# Remodelling a minibinder's interface with avidin

Target, avidin from Rhodobacterales (possibly a single domain): MKRHCLISALFYAFSAGGGIAGTTWDQAGTGTGISTSSVTEIADGHMVMQISSSYDNMEMADAGHPMNGASGPCFGAVEIASGSVGGGGICVFTSSTGDKVVLHWTAEAMDPSGALTGSWKLTGGTGHWSDAEGGGGFSSLTDPETGKFVNTITSSVTLP

Starting binder, 64 residues: MSDDDFDFDDPDGPDSIRERRRMIRFAKAMAPGFSDEEIEAIFDGVPLRNPLAAFQLVLRRRNQ

The predicted pose of the binder on its target:
């Protein structure tokens, strides 16, 4: 026996509220909407892009997920320099019930398909979102002809 | 409804031409292995009001 009854103590730490407190939503999601950007060239191979996205919808794999049907703005800046990608911003979503959900996103790379990839983390909100914790990854690709984006999201969010 | 003619969305205006030149220069720096003609062909007919999206297209084409 490698893991003692210390692991069984884990179960009562599951928060006496049953599945409610500490419920984790580990799901993929897809955000869609319209994105615009502008660029400031700093030097050859060094640019800062200001990005503004308006999410029309967040579609979660489980339609019961609290973010399913959310919408709202995301904005920030991305810096691209000689093979490095950095920067980030903030999203302020409104859930389908009218609650605010605030998250911070960080740009980390562009992948071989050209998608902007990175991570996001909850930083606040209203209602149950004020104490929610979690984050995930994102992969965002924008259609140059229409400005429509698809943001594919991984999510691990714990609601109290 | 002011008659404000600061239309940065004009595809043939000088702002669009400058933005196109910026994106081509940036794409060359970030996507080695494409000729100038290949980069220009990628942007042909592409609205350059979304520089992020245009750059994503170049990276996708490079990796096909």
């Amino acid at each position: 026996m490698k893991r003692h009854c210390l692991i069984s103590a884990l179960f009562y730490a599951f928060s006496a509220g049953g599945g409610i407190a500490g419920t984790t939503w580990d799901q993929a999601g897809t955000g869609t909407g319209i994105s615009t950007s502008s660029v400031t060239e700093i030097a050859d191979g060094h640019m800062v892009m200001q990005i503004s996205s308006s999410y029309d919808n967040m579609e979660m794999a489980d339609a019961g997920h609290p973010m399913n049907g959310a919408s709202g703005p995301c904005f920030g800046a991305v810096e691209i320099a000689s093979g490095s990608v950095g920067g980030g911003g903030i999203c302020v979503f409104t859930s389908s019930t009218g609650d605010k959900v605030v998250l911070h996103w960080t740009a980390e790379a562009m992948d071989p398909s050209g998608a902007l990839t990175g991570s996001w983390k909850l930083t606040g909100g209203t209602g149950h979102w004020s104490d929610a914790e979690g984050g995930g990854g994102f992969s965002s690709l924008t259609d140059p002809e229409t400005g429509k984006f698809v943001n594919t999201i991984t999510s691990s969010v714990t609601l109290p | 409804m002011s008659d404000d003619d600061f239309d940065f969305d004009d595809p043939d205006g000088p702002d669009s031409i400058r933005e196109r030149r910026r994106m081509i220069r940036f794409a060359k720096a970030m996507a080695p292995g494409f000729s100038d003609e290949e980069i220009e062909a990628i942007f042909d007919g592409v609205p350059l009001r979304n520089p992020l999206a245009a750059f994503q297209l170049v990276l996708r084409r490079r990796n096909q």

The site is a surface of target strands and neighbouring loops. Met47, Met49, Ile51, Ile80 and Met110 form a hydrophobic patch, bordered by the strand from Ser35 to Glu41 and the segments around Gly114 and Thr142. The binder approaches with its first and third helices and the loop preceding the third.

Every structure and binding outcome here is computed, not measured. Each round makes replacements in the parent sequence, the best binder so far.

## Round 1

The replacements are p.Pro51Ser and p.Arg60His, both in helix 3. Pro51 lies against target Ser37, Ser38 and Val39, and Arg60 against target Ser113. The pair is predicted to be harmful. No reliable pose emerges, so new contacts are unknown, though losing proline may loosen the start of the helix.

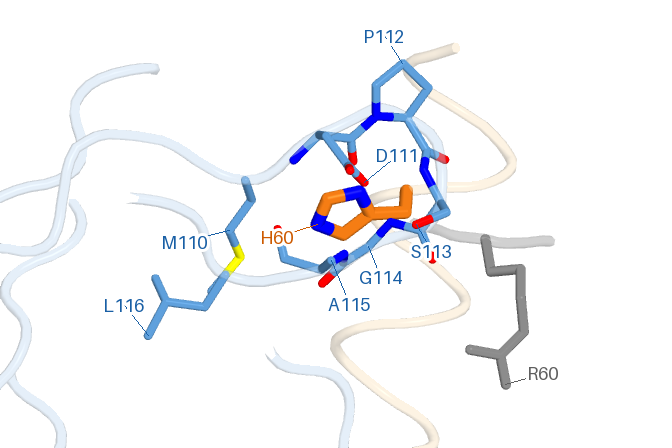
Here p.Arg60His is overlaid on the parent pose near target Ser113, with old side chains gray, new ones orange and target residues blue. Only one of the repeated predictions is pictured each time, with dashes for its possible hydrogen bonds; some don't hold up in repeat predictions, and the text doesn't count them.

## Round 2

Helix 3 receives p.Leu52Pro, p.Ala53Gln and p.Leu59Ala. On the target, Leu52 touches Met49 and Ile51 and hydrogen-bonds through its backbone to Ser37; Ala53 meets Thr142 and Pro144; Leu59 covers Met110 and Gly114. This variant scores far below the parent, with its placement unresolved. Proline lacks an amide hydrogen and alanine offers less surface, so either could contribute.

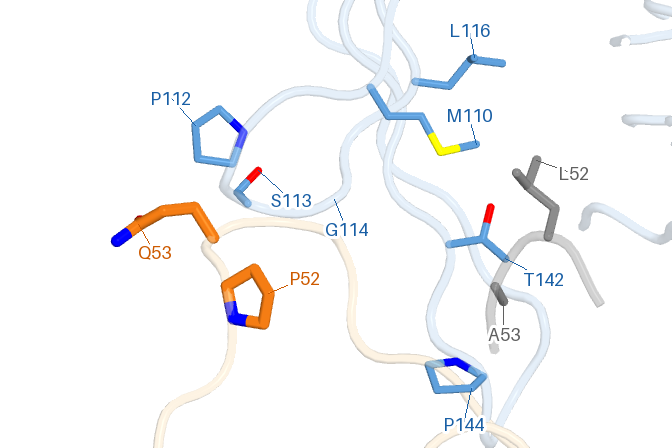
Overlaid on the parent pose, p.Leu52Pro and p.Ala53Gln appear with target Met110, Thr142 and Pro144.

## Round 3

Next come p.Phe26Tyr, p.Pro47Asp and p.Gln56Glu. In helix 1, Phe26 rests on target Gly45, Met47 and Ile80, while loop residue Pro47 touches target Glu145. Gln56 hydrogen-bonds to the target backbone at Gly114, Ser140 and Thr142. Weaker binding is predicted, and docking is uncertain. Both new carboxylates could face electrostatic repulsion.

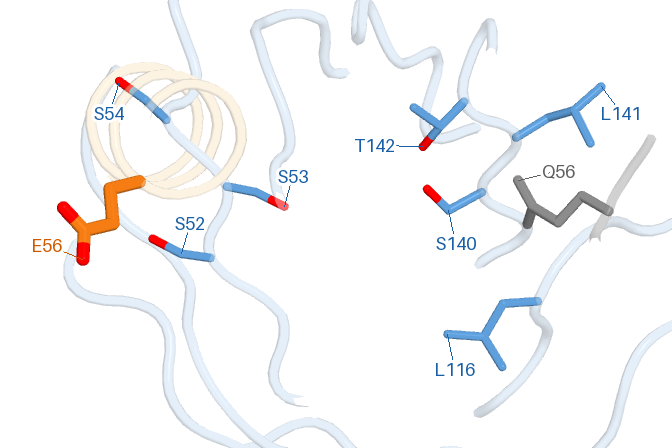
The p.Gln56Glu variant is superposed on the parent pose beside target Leu116, Ser140 and Thr142.

## Round 4

This round combines p.Met30Thr, p.Asn50Ala and p.Leu59Val. Met30 contacts target Ile80, Asn50 hydrogen-bonds to target Ser37 and the Ser35 backbone, and Leu59 covers target Met110. The set is predicted to be harmful and gives no dependable model. Alanine cannot supply asparagine's side-chain bonds, and the other replacements shorten hydrophobic reach.

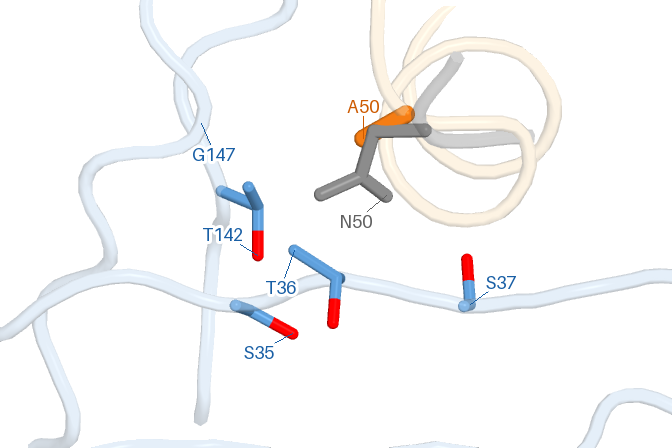
The p.Asn50Ala site is shown with target Ser35, Thr36 and Ser37.

## Round 5

Here p.Arg22Asp joins p.Phe26Tyr and p.Leu52Ile. Arg22 only grazes target Val39 and Glu41, while Phe26 and Leu52 sit on the hydrophobic patch. The result scores below the parent. Without a trustworthy pose, a clash of charges between binder Asp22 and target Glu41 is just one possibility.

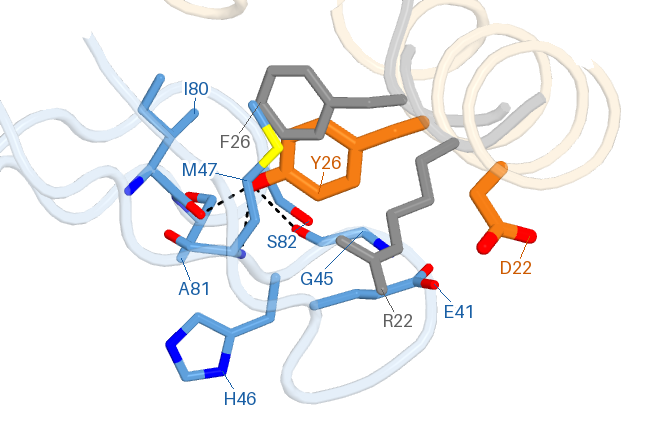
Replacements p.Phe26Tyr and p.Arg22Asp appear with target Glu41, Met47 and Ile80.

## Round 6

The binder loop takes p.Val46Gln, p.Pro47Glu and p.Arg49Leu. Val46 leans on target Pro144, Pro47 on target Glu145, and Arg49 brushes target Ser37. The variant is predicted to bind more weakly. Its orientation is unclear, but a more flexible, more acidic loop may suit target Glu145 poorly.

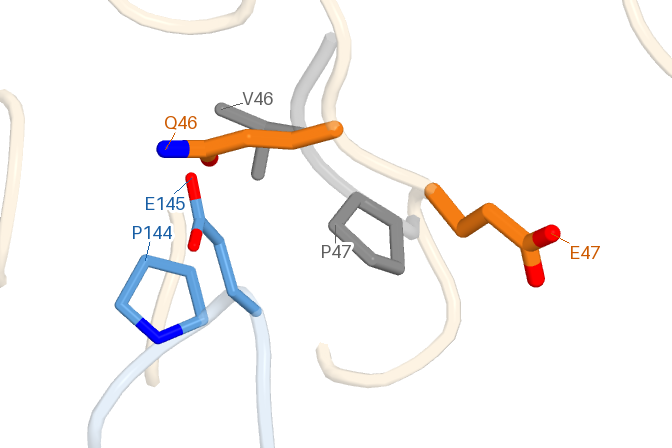
Target Pro144 and Glu145 are drawn beside p.Val46Gln and p.Pro47Glu.

## Round 7

The replacements p.Pro51Asn, p.Gln56Arg and p.Arg60Gln alter residues facing target Ser37 to Val39, the backbone around Thr142, and Ser113, respectively. Together they are predicted to be very harmful, leaving no convincing pose. Arginine may be too long for glutamine's niche, though its effect is not isolated.

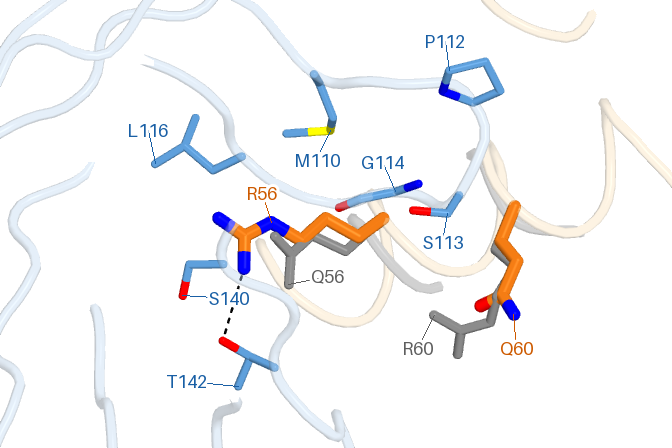
Replacements p.Gln56Arg and p.Arg60Gln are shown with target Ser113, Gly114 and Thr142.

## Round 8

Now p.Val46Leu, p.Asn50Gln and p.Pro51Ala are combined. Val46 touches target Pro144, while Asn50 and Pro51 follow the target strand around Ser37. Predicted binding is much weaker. The complex is poorly defined, but glutamine's extra methylene could misplace the hydrogen-bonding amide.

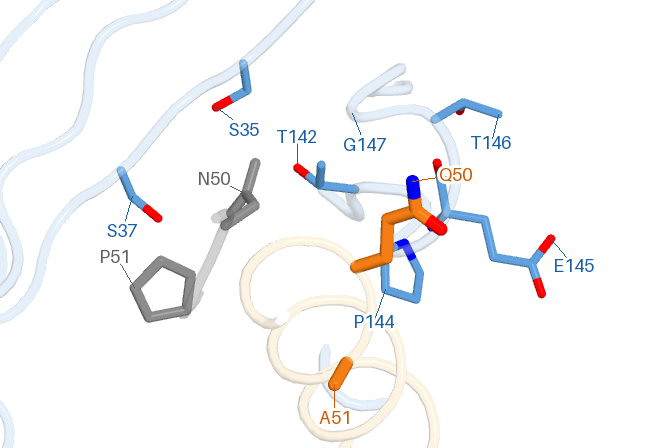
Laid over the parent pose, p.Asn50Gln and p.Pro51Ala appear with target Ser35 and Ser37.

## Round 9

Helix 3 takes p.Leu52Ile, p.Phe55Tyr and p.Asn63Gln. Leu52 contacts target Met49 and Ile51, Phe55 nestles among target Met49, Ile80 and Met110, and Asn63 hydrogen-bonds to the target's Pro112 backbone. These conservative changes score below the parent, without a credible pose. The patch may disfavor a hydroxyl or altered branching.

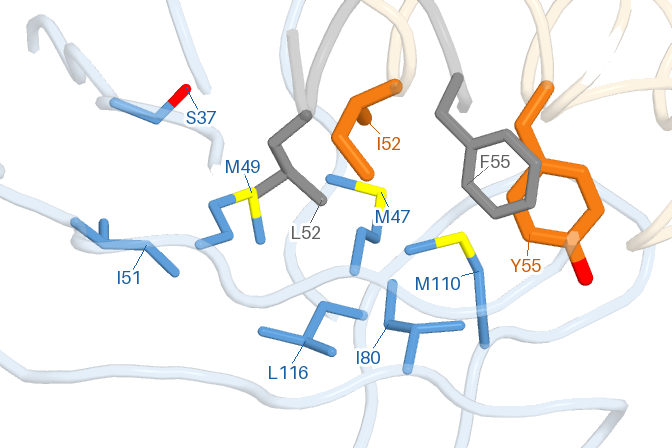
Target Met49, Ile51, Ile80 and Met110 accompany p.Leu52Ile and p.Phe55Tyr.

## Round 10

The set is p.Arg25Asp, p.Ala53Thr and p.Leu59Arg. Arg25 forms a salt bridge with target Glu41, Ala53 fits against target Thr142 and Pro144, and Leu59 meets target Met110. The combination is predicted to be harmful. Its geometry is uncertain, but reversing one charge and putting another beside methionine are both plausible costs.

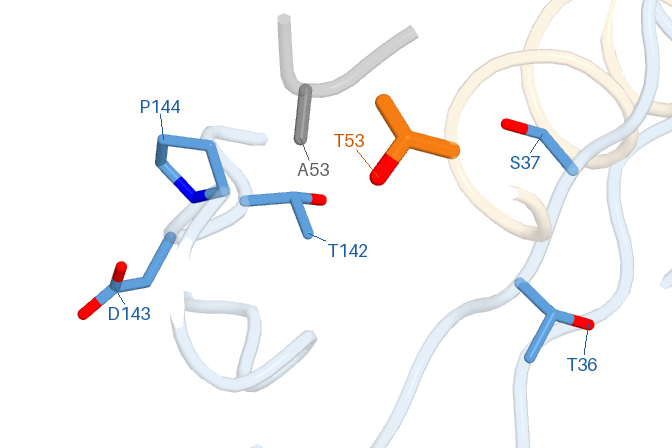
Superposed on the parent pose, p.Ala53Thr is shown near target Thr142 and Pro144.

## Round 11

With p.Val46Ser and p.Pro47Leu, the loop changes where it meets target Pro144 and Glu145. The variant scores below the parent and cannot be placed reliably. Less nonpolar contact at position 46, or a looser backbone at 47, might be responsible.

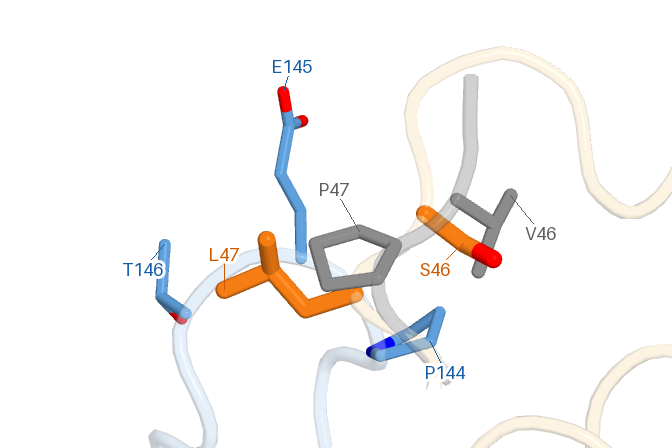
Replacements p.Pro47Leu and p.Val46Ser appear beside target Pro144, Glu145 and Thr146.

## Round 12

This time p.Gln56Glu stands alone. Besides its hydrogen bonds to the target backbone, Gln56 nestles against target Gly114 and Leu141. The replacement is predicted to be very harmful. No firm pose results, but glutamate keeps the shape while losing the amide donor, which suggests that this site needs a donor and resists negative charge.

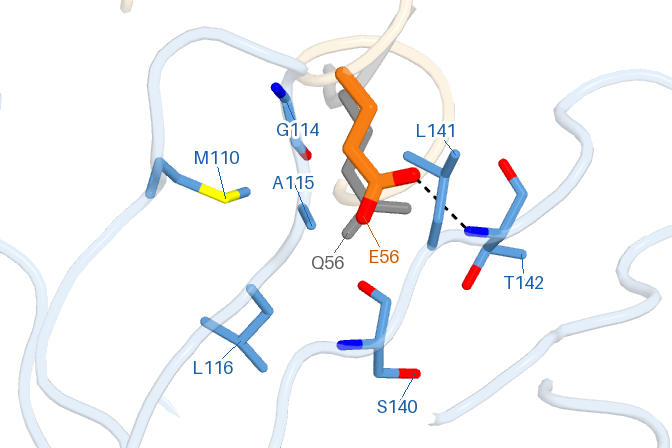
Target Gly114, Ser140, Leu141 and Thr142 surround p.Gln56Glu.

## Round 13

Helix 1 receives p.Glu19Met and p.Met23Leu, at positions that only skim target Val39. The pair is predicted to be helpful and is carried forward. Met19 now rests against target Val39, and Leu23 brushes target Met47. Binder Arg22 gains contact with target Glu41, and binder Arg25 a salt bridge to target Asp44. A nonpolar neighbour probably suits valine better, although the replacements are not tested separately.

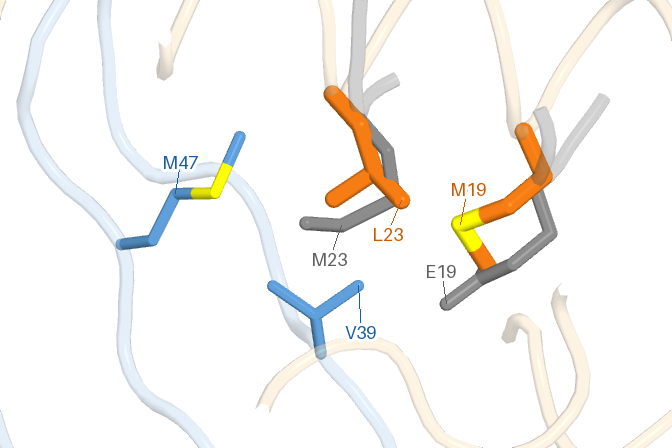
Replacements p.Glu19Met and p.Met23Leu are shown with target Val39 and Met47.

## Round 14

The single replacement p.Phe26Ala removes the ring lying against target Gly45, Met47 and Ile80. The variant is predicted to bind more tightly and becomes the parent sequence. Ala26 still touches target Met47, while binder Arg25 gains packing with target Asp44, and binder Phe55 with target Met49. Less bulk may let the helices settle, consistent with both tyrosine-containing variants at position 26 scoring lower.

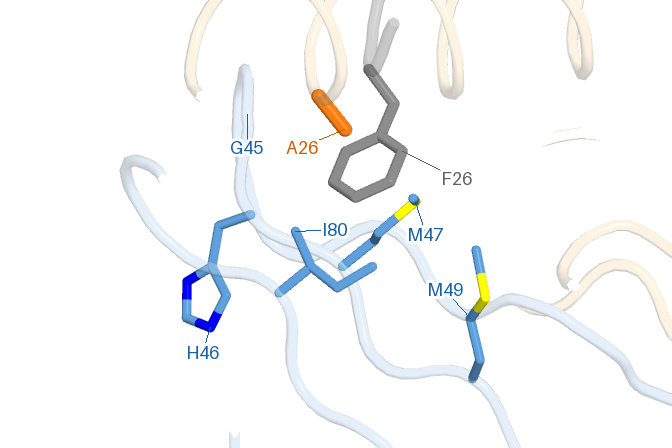
The p.Phe26Ala site appears with target Gly45, Met47 and Ile80.

## Round 15

The replacements are p.Phe43Leu in helix 2, p.Arg62Ala in helix 3 and p.Gln64Glu at the C-terminus. None of the old residues engages the target consistently. The set scores above the parent and is kept. The new residues also make no lasting target contact. Binder Val46 gains contact with target Pro144, while binder Arg60 loses a hydrogen bond to the target's Ser113 backbone. These shifts do not clearly explain the improvement.

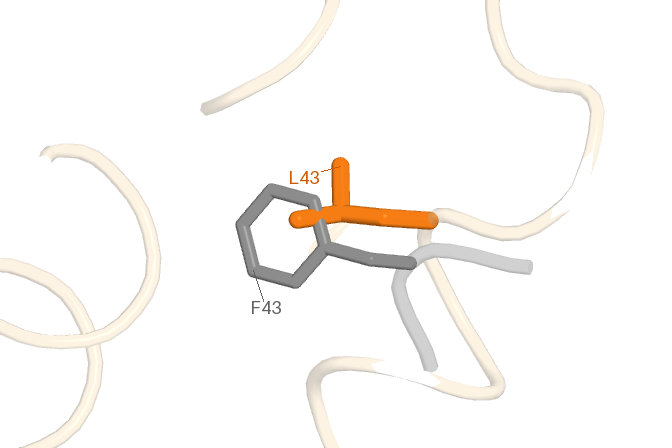
The p.Phe43Leu site is shown, with no target residue near enough to draw.

## Round 16

Here p.Pro51Thr accompanies p.Ala54Phe. Pro51 lies along target Ser37 to Val39, and Ala54 grazes target Pro144. The variant is predicted to bind far more weakly. Thr51 hydrogen-bonds to target Ser37 and touches Val39, but Phe54 finds no stable partner. Binder Met30 and Leu52 gain hydrophobic contacts, yet binder Asp3 loses the hold it has by now on target Ser38 and Val39. That loss may outweigh the gains.

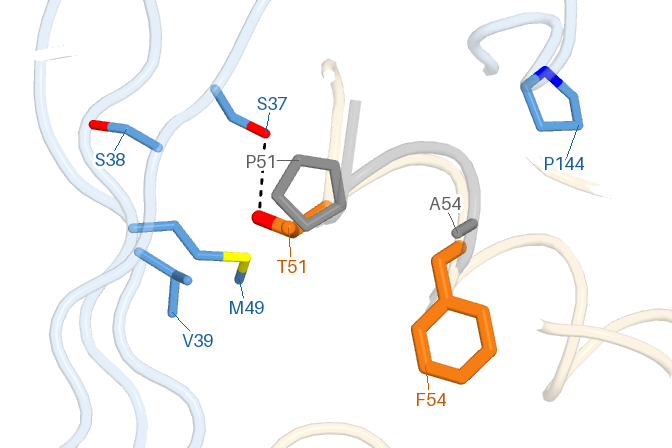
Replacements p.Pro51Thr and p.Ala54Phe appear with target Ser37, Val39 and Pro144.

## Round 17

This round pairs p.Asn50Tyr with p.Pro51Ser. Asn50 hydrogen-bonds to target Ser35 and Ser37 and touches Thr36, while Pro51 continues along that strand. The pair scores far below the parent. Tyr50 reaches target Thr36 and Glu145 to Gly147, bonding to the Thr146 backbone, and the backbones of binder Arg49 and Ser51 bond to target Ser37. However, asparagine's bonds disappear and binder Asp3 again lets go, suggesting that the original fit along this strand matters more.

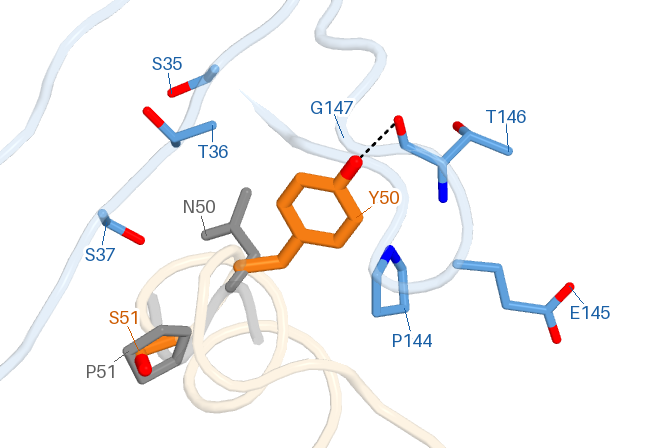
Replacements p.Asn50Tyr and p.Pro51Ser are shown with target Ser35, Ser37 and Thr146.

## What this target wants from a binder

The best design comes from round 15 and carries p.Glu19Met, p.Met23Leu, p.Phe26Ala, p.Phe43Leu, p.Arg62Ala and p.Gln64Glu. It scores far above the start, with a confidently predicted interface.

Final binder: MSDDDFDFDDPDGPDSIRMRRRLIRAAKAMAPGFSDEEIEAILDGVPLRNPLAAFQLVLRRANE

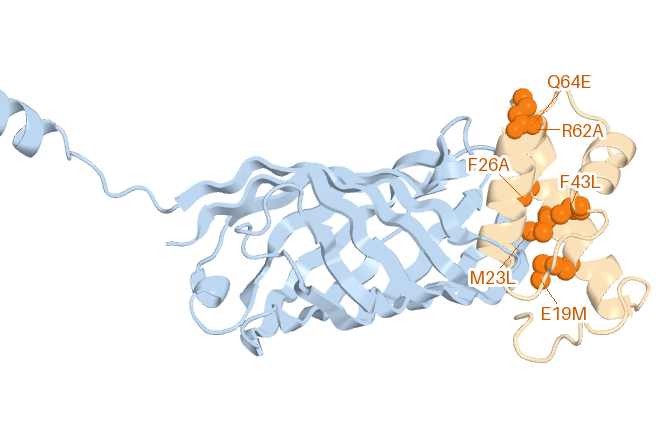
The whole final complex shows the target in pale blue, the binder in pale orange and the changed side chains as orange spheres.

The predictions favor a hydrophobic face on binder helix 3, with Leu52, Phe55 and Leu59 covering the target's methionine-rich patch and a small Ala53 beside target Pro144. They also favor binder Gln56, whose neutral amide meets the target backbone.

Along the target strand from Ser35 to Val39, the preferred binder keeps the short amide of Asn50, the rigid Pro51 and the backbone pairing of Asp3. Binder Val46 and Pro47 supply compact nonpolar contact with the target's Pro144 loop. In helix 1, the models favor nonpolar residues at 19 and 23, a small one at 26, and arginines at 22 and 25 facing target Glu41 and Asp44.

The clearest features to avoid are glutamate at binder position 56 and a bulky ring at 26. Replacing Asn50 or Pro51, or adding polarity to the hydrophobic face, also looks unfavorable, although that evidence comes only from combined replacements.